Student: This site on immunity protein 10 of a polymorphic toxin system, from Pseudomonadota, mixes aromatic rings with acidic and basic side chains. How does a nanobody cover the rings while accommodating both kinds of charge?

The target sequence is MMTYDLYGVECLNLVSAKAQIEALAGILFEERDSTYHGGVYYLYGDNSSEHFVLKNNIDPYDGEPVEQEFSDYPVLLYVNATGRSLELMEILKRKAGFSLLRHEVF

The starting nanobody is QVQLVESGGGLVQAGGSLRLSCAASGFNLKYARRYWYRQAPGKEREWVAAIRRGSGKTEYADSVKGRFTISRDNAKNTVYLQMNSLKPEDTAVYYCYVNYAMEYWGQGTQVTVSA

Backbone model:
């Protein structure tokens, strides 16, 4: 069972959130800049395994929130295909003030 | 793993119709803005149609307006492209593309429109 968690981040800009997540979760993000509608985001991992995506909650092509029901969160963290959801919830919610917005198991 | 699988391509005569499907697994399509792109031989991949996450508002490239319709079935986790009044210049590989956490692409499905 792999878990897909969405967190909202308040009070931090994208660069500060990146640094905090790298320190707390022990990962290193790479910046991606799509030549299509994907825009710019930070990625750890890839689609075949656990992967984290950190991005602004603004779609660069239409100016709308990426997560429309969570428009109050300027930064979003996707923690995808993870087997360590509970561990990461503890770290991200308690220490960084991240809000868990969605939790799905596939 | 997020996967997008296109189907419905084929050979059709000019003036005919085809319906492409893109079935998603590993996430709910309702959270994503969904696109169709196409790539003709020797050309760059070009945008064809999009459907927005929330409102479901649809947008089309000028070359296909009035002929193509993008739609969704969230219960089947699938996005469609209905292509009517097909022309030889619509010949291309058609790709499903999703912008959600990150960008995701399908494998493509060939559409060939003969005169």
């Amino acid at each position: 069972m792999m878990t897909y968690d969405l967190y909202g981040v308040e009070c931090l800009n994208l660069v500060s959130a990146k640094a905090q997540i790298e320190a707390l979760a022990g990962i290193l993000f790479e910046e991606r800049d799509s030549t299509y509608h994907g825009g710019v985001y930070y990625l750890y991992g890839d689609n075949s395994s656990e992967h984290f995506v950190l991005k602004n909650n603004i779609d660069p092509y239409d100016g709308e929130p990426v997560e429309q029901e969570f428009s109050d969160y300027p930064v979003l963290l996707y923690v995808n295909a993870t087997g360590r959801s509970l561990e990461l919830m503890e770290i991200l919610k308690r220490k960084a003030g991240f809000s868990l917005l969605r939790h799905e198991v596939f | 793993q997020v996967q997008l699988v296109e189907s419905g391509g084929g050979l059709v005569q000019a003036g005919g119709s085809l319906r492409l499907s893109c079935a998603a697994s590993g996430f709910n399509l309702k959270y994503a803005r969904r696109y169709w792109y196409r790539q003709a031989p020797g050309k760059e991949r070009e945008w064809v149609a999009a459907i927005r996450r929330g409102s479901g508002k649809t947008e089309y490239a000028d070359s296909v307006k009035g002929r193509f319709t993008i739609s969704r079935d969230n219960a089947k986790n699938t996005v469609y492209l209905q292509m009517n009044s097909l022309k030889p210049e619509d010949t291309a590989v058609y790709y499903c593309y999703v912008n959600y956490a990150m960008e995701y692409w399908g494998q493509g499905t060939q559409v060939t429109v003969s005169a």

Tutor: We can compare each step with the parent, the best design so far. All structures and outcomes here are computed, not measured. Numbering runs sequentially along each chain, without an antibody scheme. Substituted residues are always the binder's, and the partners they touch are the target's.

Student: Should I prioritize Asn28Ile with Tyr104Thr?

Tutor: No, predicted binding falls sharply. In the parent, Asn28 in CDR1 hydrogen-bonds to target Glu104, while Tyr104 in CDR3 rests against target Asn47. Isoleucine cannot make that bond, and threonine offers less surface. The variant has no reliable pose, and either substitution could be responsible.

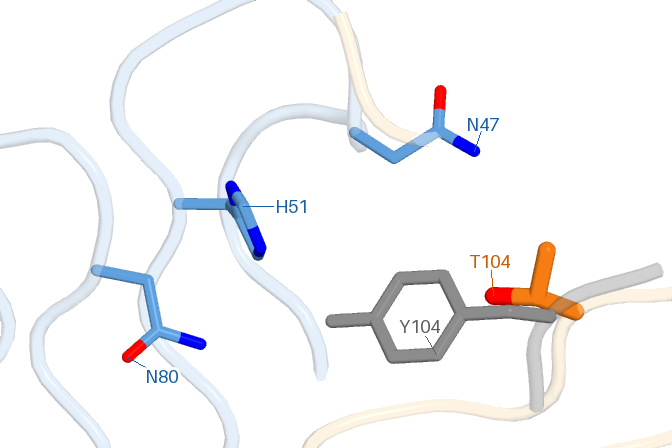
Tyr104Thr near target Asn47, His51 and Asn80, with the old side chain gray, the new one orange and target residues blue. Dashes in these pictures mark polar contacts in a single prediction; the text goes by what most predictions agree on, which may be fewer bonds.

Student: Does Tyr31Met with Tyr104His weaken or strengthen the grip?

Tutor: It weakens the predicted grip greatly. Tyr31 in CDR1 lies against target Arg102 and Glu104 and hydrogen-bonds to the latter. Methionine lacks both ring and hydroxyl, while histidine puts a smaller ring at 104. Again the placement is uncertain and the blame cannot be divided.

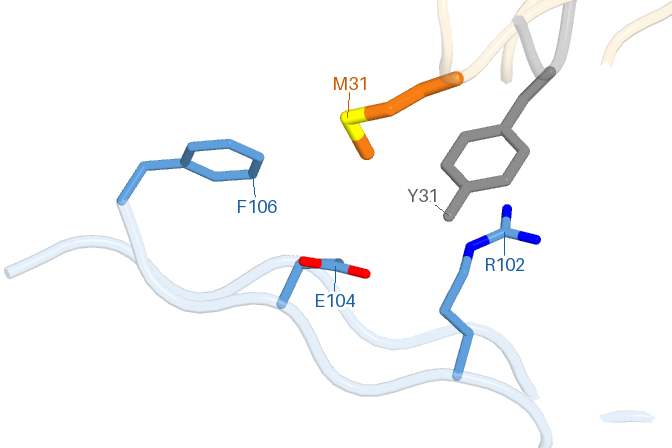
Tyr31Met beside target Arg102, Glu104 and Phe106.

Student: How should Asn99Tyr rank against the parent?

Tutor: Far below it in the predictions. Asn99 in CDR3 hydrogen-bonds to the backbone of target His37. Tyrosine may be too bulky so close to that loop, though no dependable pose emerges to show it.

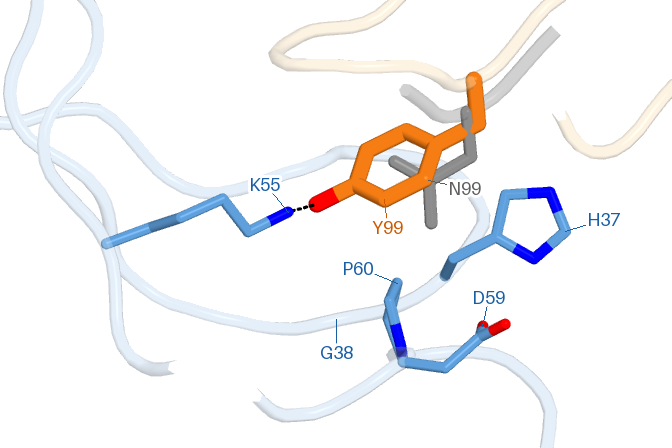
Asn99Tyr near target His37, Gly38 and Lys55.

Student: Would Tyr35Ser with Ala101Asp be preferred?

Tutor: No, neither design is predicted to bind better. In CDR1, serine gives up Tyr35's contact with target His37. In CDR3, Asp101 keeps alanine's packing on target Val53 and Tyr78 and its backbone bond to Lys55, and adds a hydrogen bond to Asn80. Gains and losses may cancel, so the parent stays.

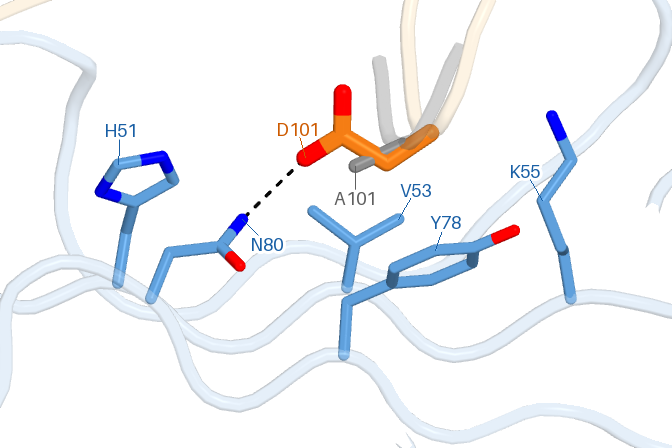
Ala101Asp among target Val53, Lys55, Tyr78 and Asn80.

Student: Where does Tyr97Asn land?

Tutor: Below the parent in predicted binding. Tyr97 in CDR3 packs against target Tyr36 and His37 and hydrogen-bonds to the backbone of His37 and Gly38. Asparagine keeps only a bond to His37, and the binder's Trp47 loses its hold there too. The ring probably supplies reach and surface that a short amide cannot.

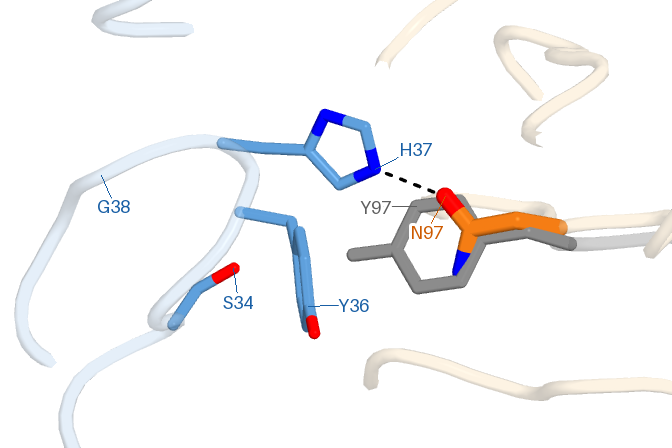
Tyr97Asn beside target Tyr36, His37 and Gly38.

Student: Is Tyr31Trp with Tyr100Phe worth prioritizing?

Tutor: No, expected binding drops. Trp31 still bonds to target Glu104 but no longer lies against Arg102. In CDR3, Phe100 keeps contact with target Tyr78 and reaches Tyr4 and Asn80, but loses tyrosine's hydrogen bond to Arg102 and backbone bond to Lys55. Both substitutions release Arg102, which may explain the decline.

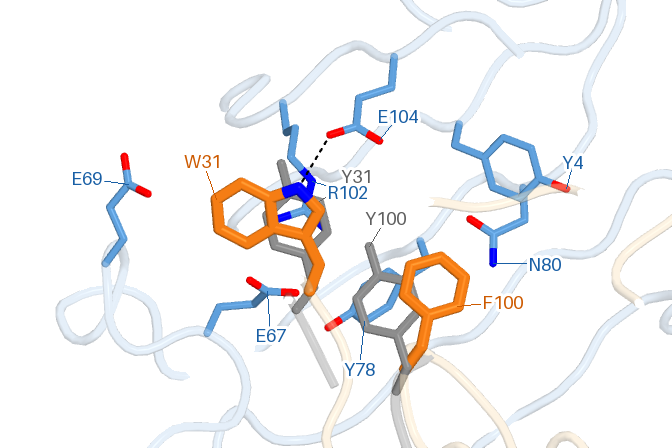
Tyr31Trp and Tyr100Phe near target Tyr4, Tyr78, Arg102 and Glu104.

Student: What does Ala101Gly do to the grip?

Tutor: It strengthens the modelled grip and becomes the parent. Glycine gives up packing on target Val53 and Tyr78 but retains the backbone bond to Lys55. The binder's Phe27 now reaches target Tyr4, and its Asn28 reaches target Phe106, while its Arg53 leaves target Asp59 and Val66. Removing the methyl group may let the loop flex and the binder settle differently.

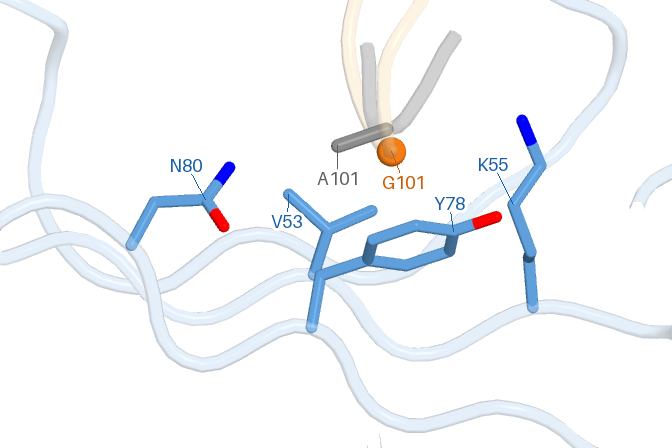
Ala101Gly near target Val53, Lys55 and Tyr78.

Student: How does Gly101Ser rank against this parent?

Tutor: Below it, by prediction. Serine restores packing on target Val53 and Tyr78 and adds a bond to Asn80, yet the new CDR1 contacts with target Tyr4 and Phe106 vanish. Alanine, aspartate and serine all touch the same patch, and a side chain there seems to cost a better fit elsewhere.

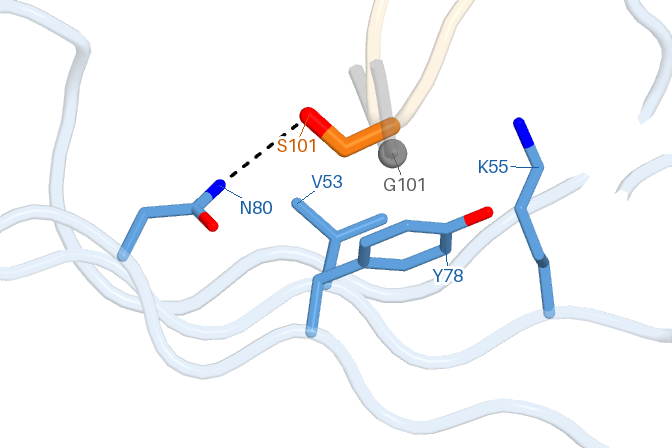
Gly101Ser among target Val53, Lys55, Tyr78 and Asn80.

Student: Would Arg53Met with Tyr100Leu be preferred?

Tutor: No, the parent is predicted to bind far better. Its Arg53, in CDR2, forms salt bridges with target Glu67 and Glu69, despite sitting near positive Arg102. Methionine finds no lasting partner. Tyr100 touches target Tyr4, Tyr78, Asn80 and Arg102, whereas leucine keeps only Tyr78. The pose shifts, and either loss could contribute.

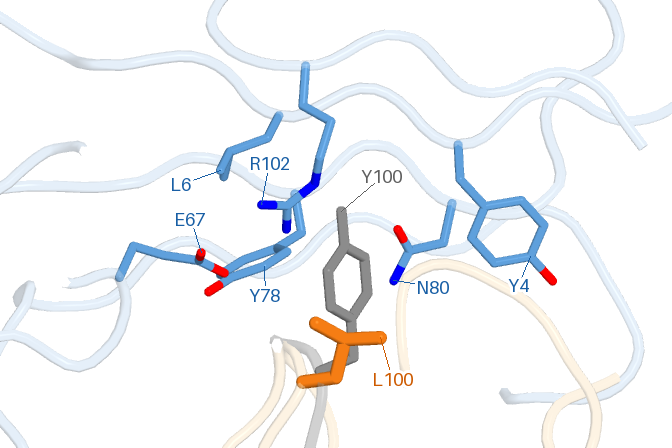
Tyr100Leu near target Tyr4, Tyr78, Asn80 and Arg102.

Student: Where does Phe27Leu land?

Tutor: Above the parent in the predictions, so it is carried forward. Both side chains at this CDR1 position lie against target Tyr4. Leucine may fit that ring more comfortably, but the contacts do not explain the gain.

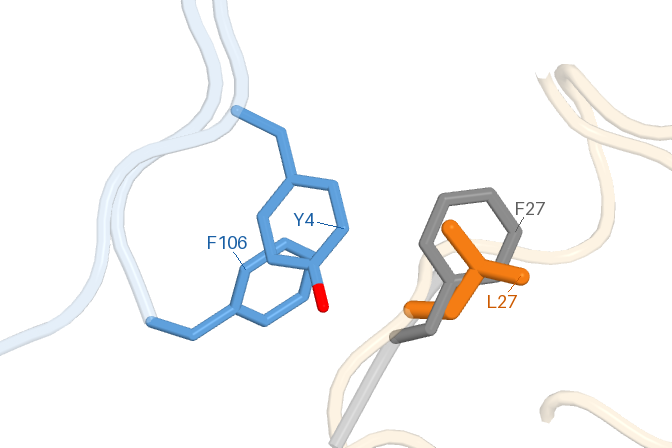
Phe27Leu near target Tyr4 and Phe106.

Student: Should Tyr97Ser with Tyr100His be a priority?

Tutor: No, computed binding falls. Ser97 hydrogen-bonds to target His37 but loses the packing there and the bond to Gly38's backbone. His100 touches only target Tyr78, giving up Tyr4, Asn80 and Arg102. Both positions seem to use tyrosine's length, although this pair cannot show which matters more.

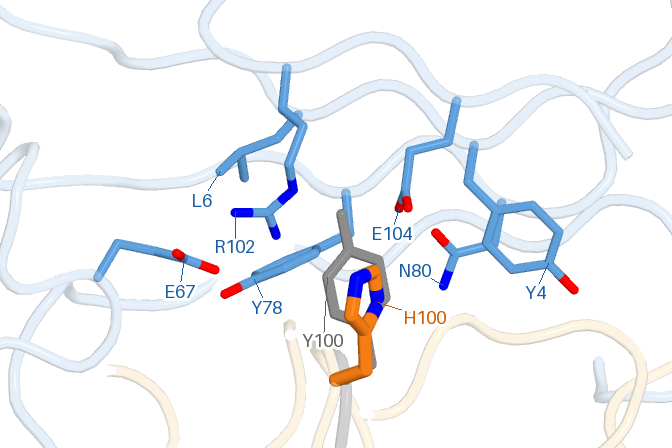
Tyr100His near target Tyr4, Tyr78, Asn80 and Arg102.

Student: Does Arg53Met alone weaken or strengthen the grip?

Tutor: It weakens the predicted grip greatly. The salt bridges to target Glu67 and Glu69 disappear, and methionine makes no stable contact instead. The binder's Tyr35 also moves from target His37 toward Asp59 and Tyr61. In this parent, arginine appears to help hold the binder in position.

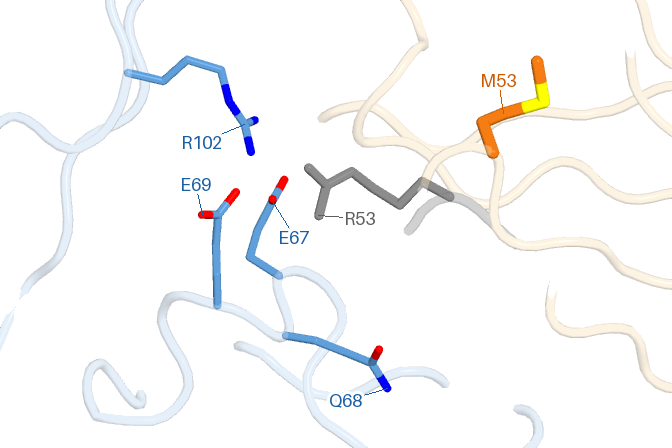
Arg53Met near target Glu67, Glu69 and Arg102.

Student: How should Arg53Leu with Tyr104Leu rank?

Tutor: Far below the parent in modelled binding. Leu53 likewise loses the salt bridges and finds no regular partner. Tyr104 by now hydrogen-bonds to target His51 and Asn80 besides resting on Asn47, while leucine only grazes Asn47. Both substitutions remove polar links, so I cannot single one out.

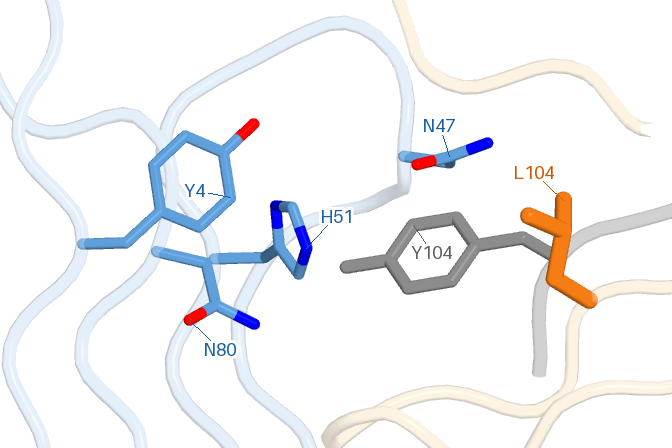
Tyr104Leu near target Asn47, His51 and Asn80.

Student: Would Arg33Asp with Arg53Met be preferred?

Tutor: Yes, it is predicted to bind better and becomes the parent. Arg33 in CDR1 forms a salt bridge with target Asp59, and aspartate puts a like charge there instead. However, the binder's Arg52 takes over that bridge, and Met53 now rests against target Glu67. Since Arg53Met alone fares badly in the same parent, Asp33 makes the difference, perhaps by freeing Asp59 for Arg52. Its effect without Met53 is unknown.

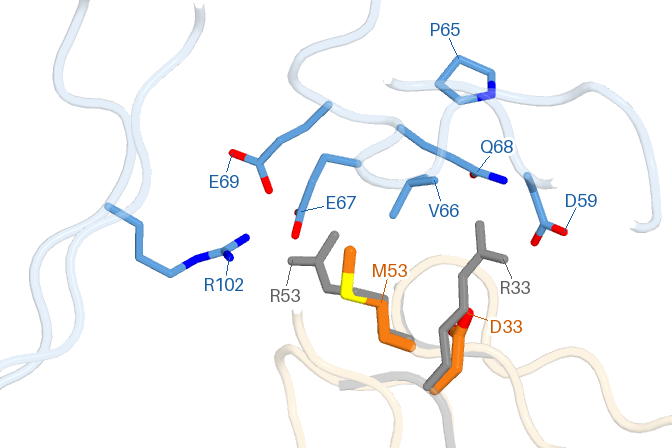
Arg33Asp and Arg53Met near target Asp59, Glu67 and Glu69.

Student: Where does Gly26Ala with Asn99Leu land?

Tutor: Above the parent by prediction, and both are kept. Ala26 in CDR1 preserves glycine's backbone bond to target Tyr4. Asn99 only brushes the target in this parent, whereas leucine packs against His37 and Gly38. The binder's Tyr97 and Tyr100 also regain bonds to target His37 and Asn80, respectively. Leucine may fill a space too tight for tyrosine, but alanine could share the credit.

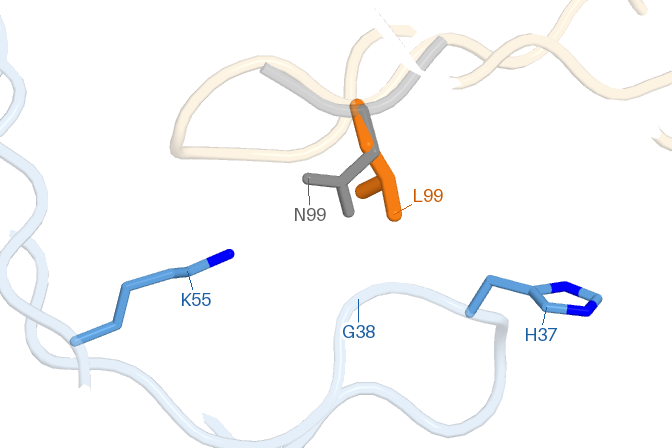
Asn99Leu beside target His37, Gly38 and Lys55.

Student: Should I prioritize Tyr31Lys?

Tutor: No, predicted binding falls steeply. Lysine still lies against target Arg102 and Glu104, but the binder's Asn28 loses its bond to Glu104, and its Tyr37 loses one to the backbone of target His37. A flexible, positive chain may suit Arg102 less than a flat, neutral ring, though the contacts only partly explain so large a drop.

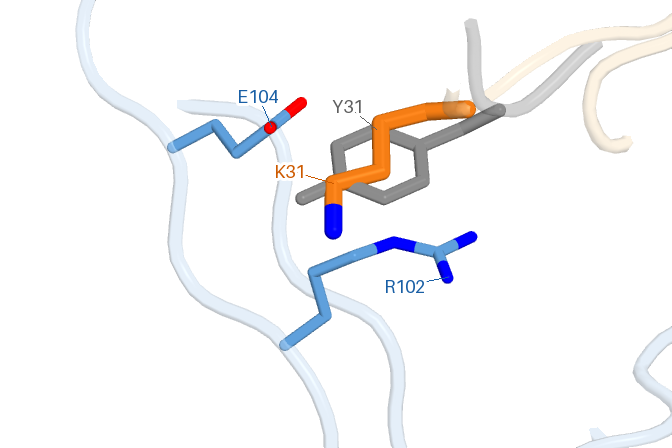
Tyr31Lys beside target Arg102 and Glu104.

Student: Which design is best overall?

Tutor: The one carrying Gly26Ala, Phe27Leu, Arg33Asp, Arg53Met, Asn99Leu and Ala101Gly. It is predicted to bind far better than the start, with a confidently modelled interface.

Its sequence is QVQLVESGGGLVQAGGSLRLSCAASALNLKYADRYWYRQAPGKEREWVAAIRMGSGKTEYADSVKGRFTISRDNAKNTVYLQMNSLKPEDTAVYYCYVLYGMEYWGQGTQVTVSA

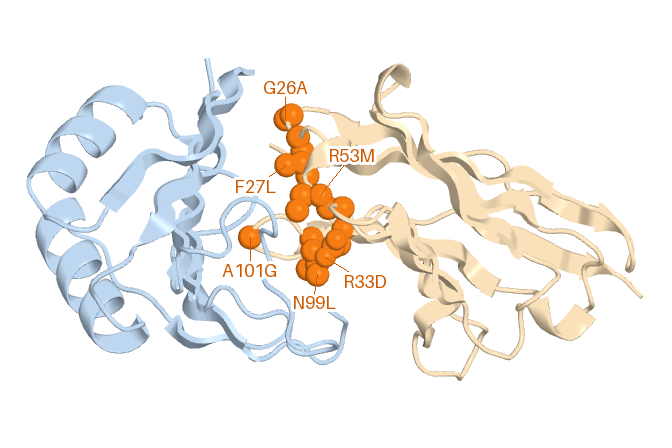
The final complex, with the target pale blue, the binder pale orange and side chains that differ from the start as orange spheres.

Student: What does this target want from a binder?

Tutor: The predictions favor aromatic cover for the target's Tyr36 and His37 loop, supplied by binder Tyr97 with Tyr35, Tyr37, Trp47 and Trp105, and a medium-sized leucine at 99 alongside. On the target's strands, they favor tyrosines that combine packing with hydrogen bonding: Tyr100 against target Tyr78 and Arg102, and Tyr104 by target His51 and Asn80, although those two are only changed in pairs. Binder Tyr31 covers target Arg102 and Glu104, with Asn28 bonding to the latter. Glycine suits binder position 101, its backbone bonding to target Lys55, and leucine suits 27, against target Tyr4.

Near the target's acidic Asp59 and Glu67, the predictions favor binder Asp33 and Met53 together, with Arg52 supplying the salt bridge. They disfavor removing Arg53 on its own, shortening Tyr97, or placing tyrosine at 99, serine at 101 or lysine at 31.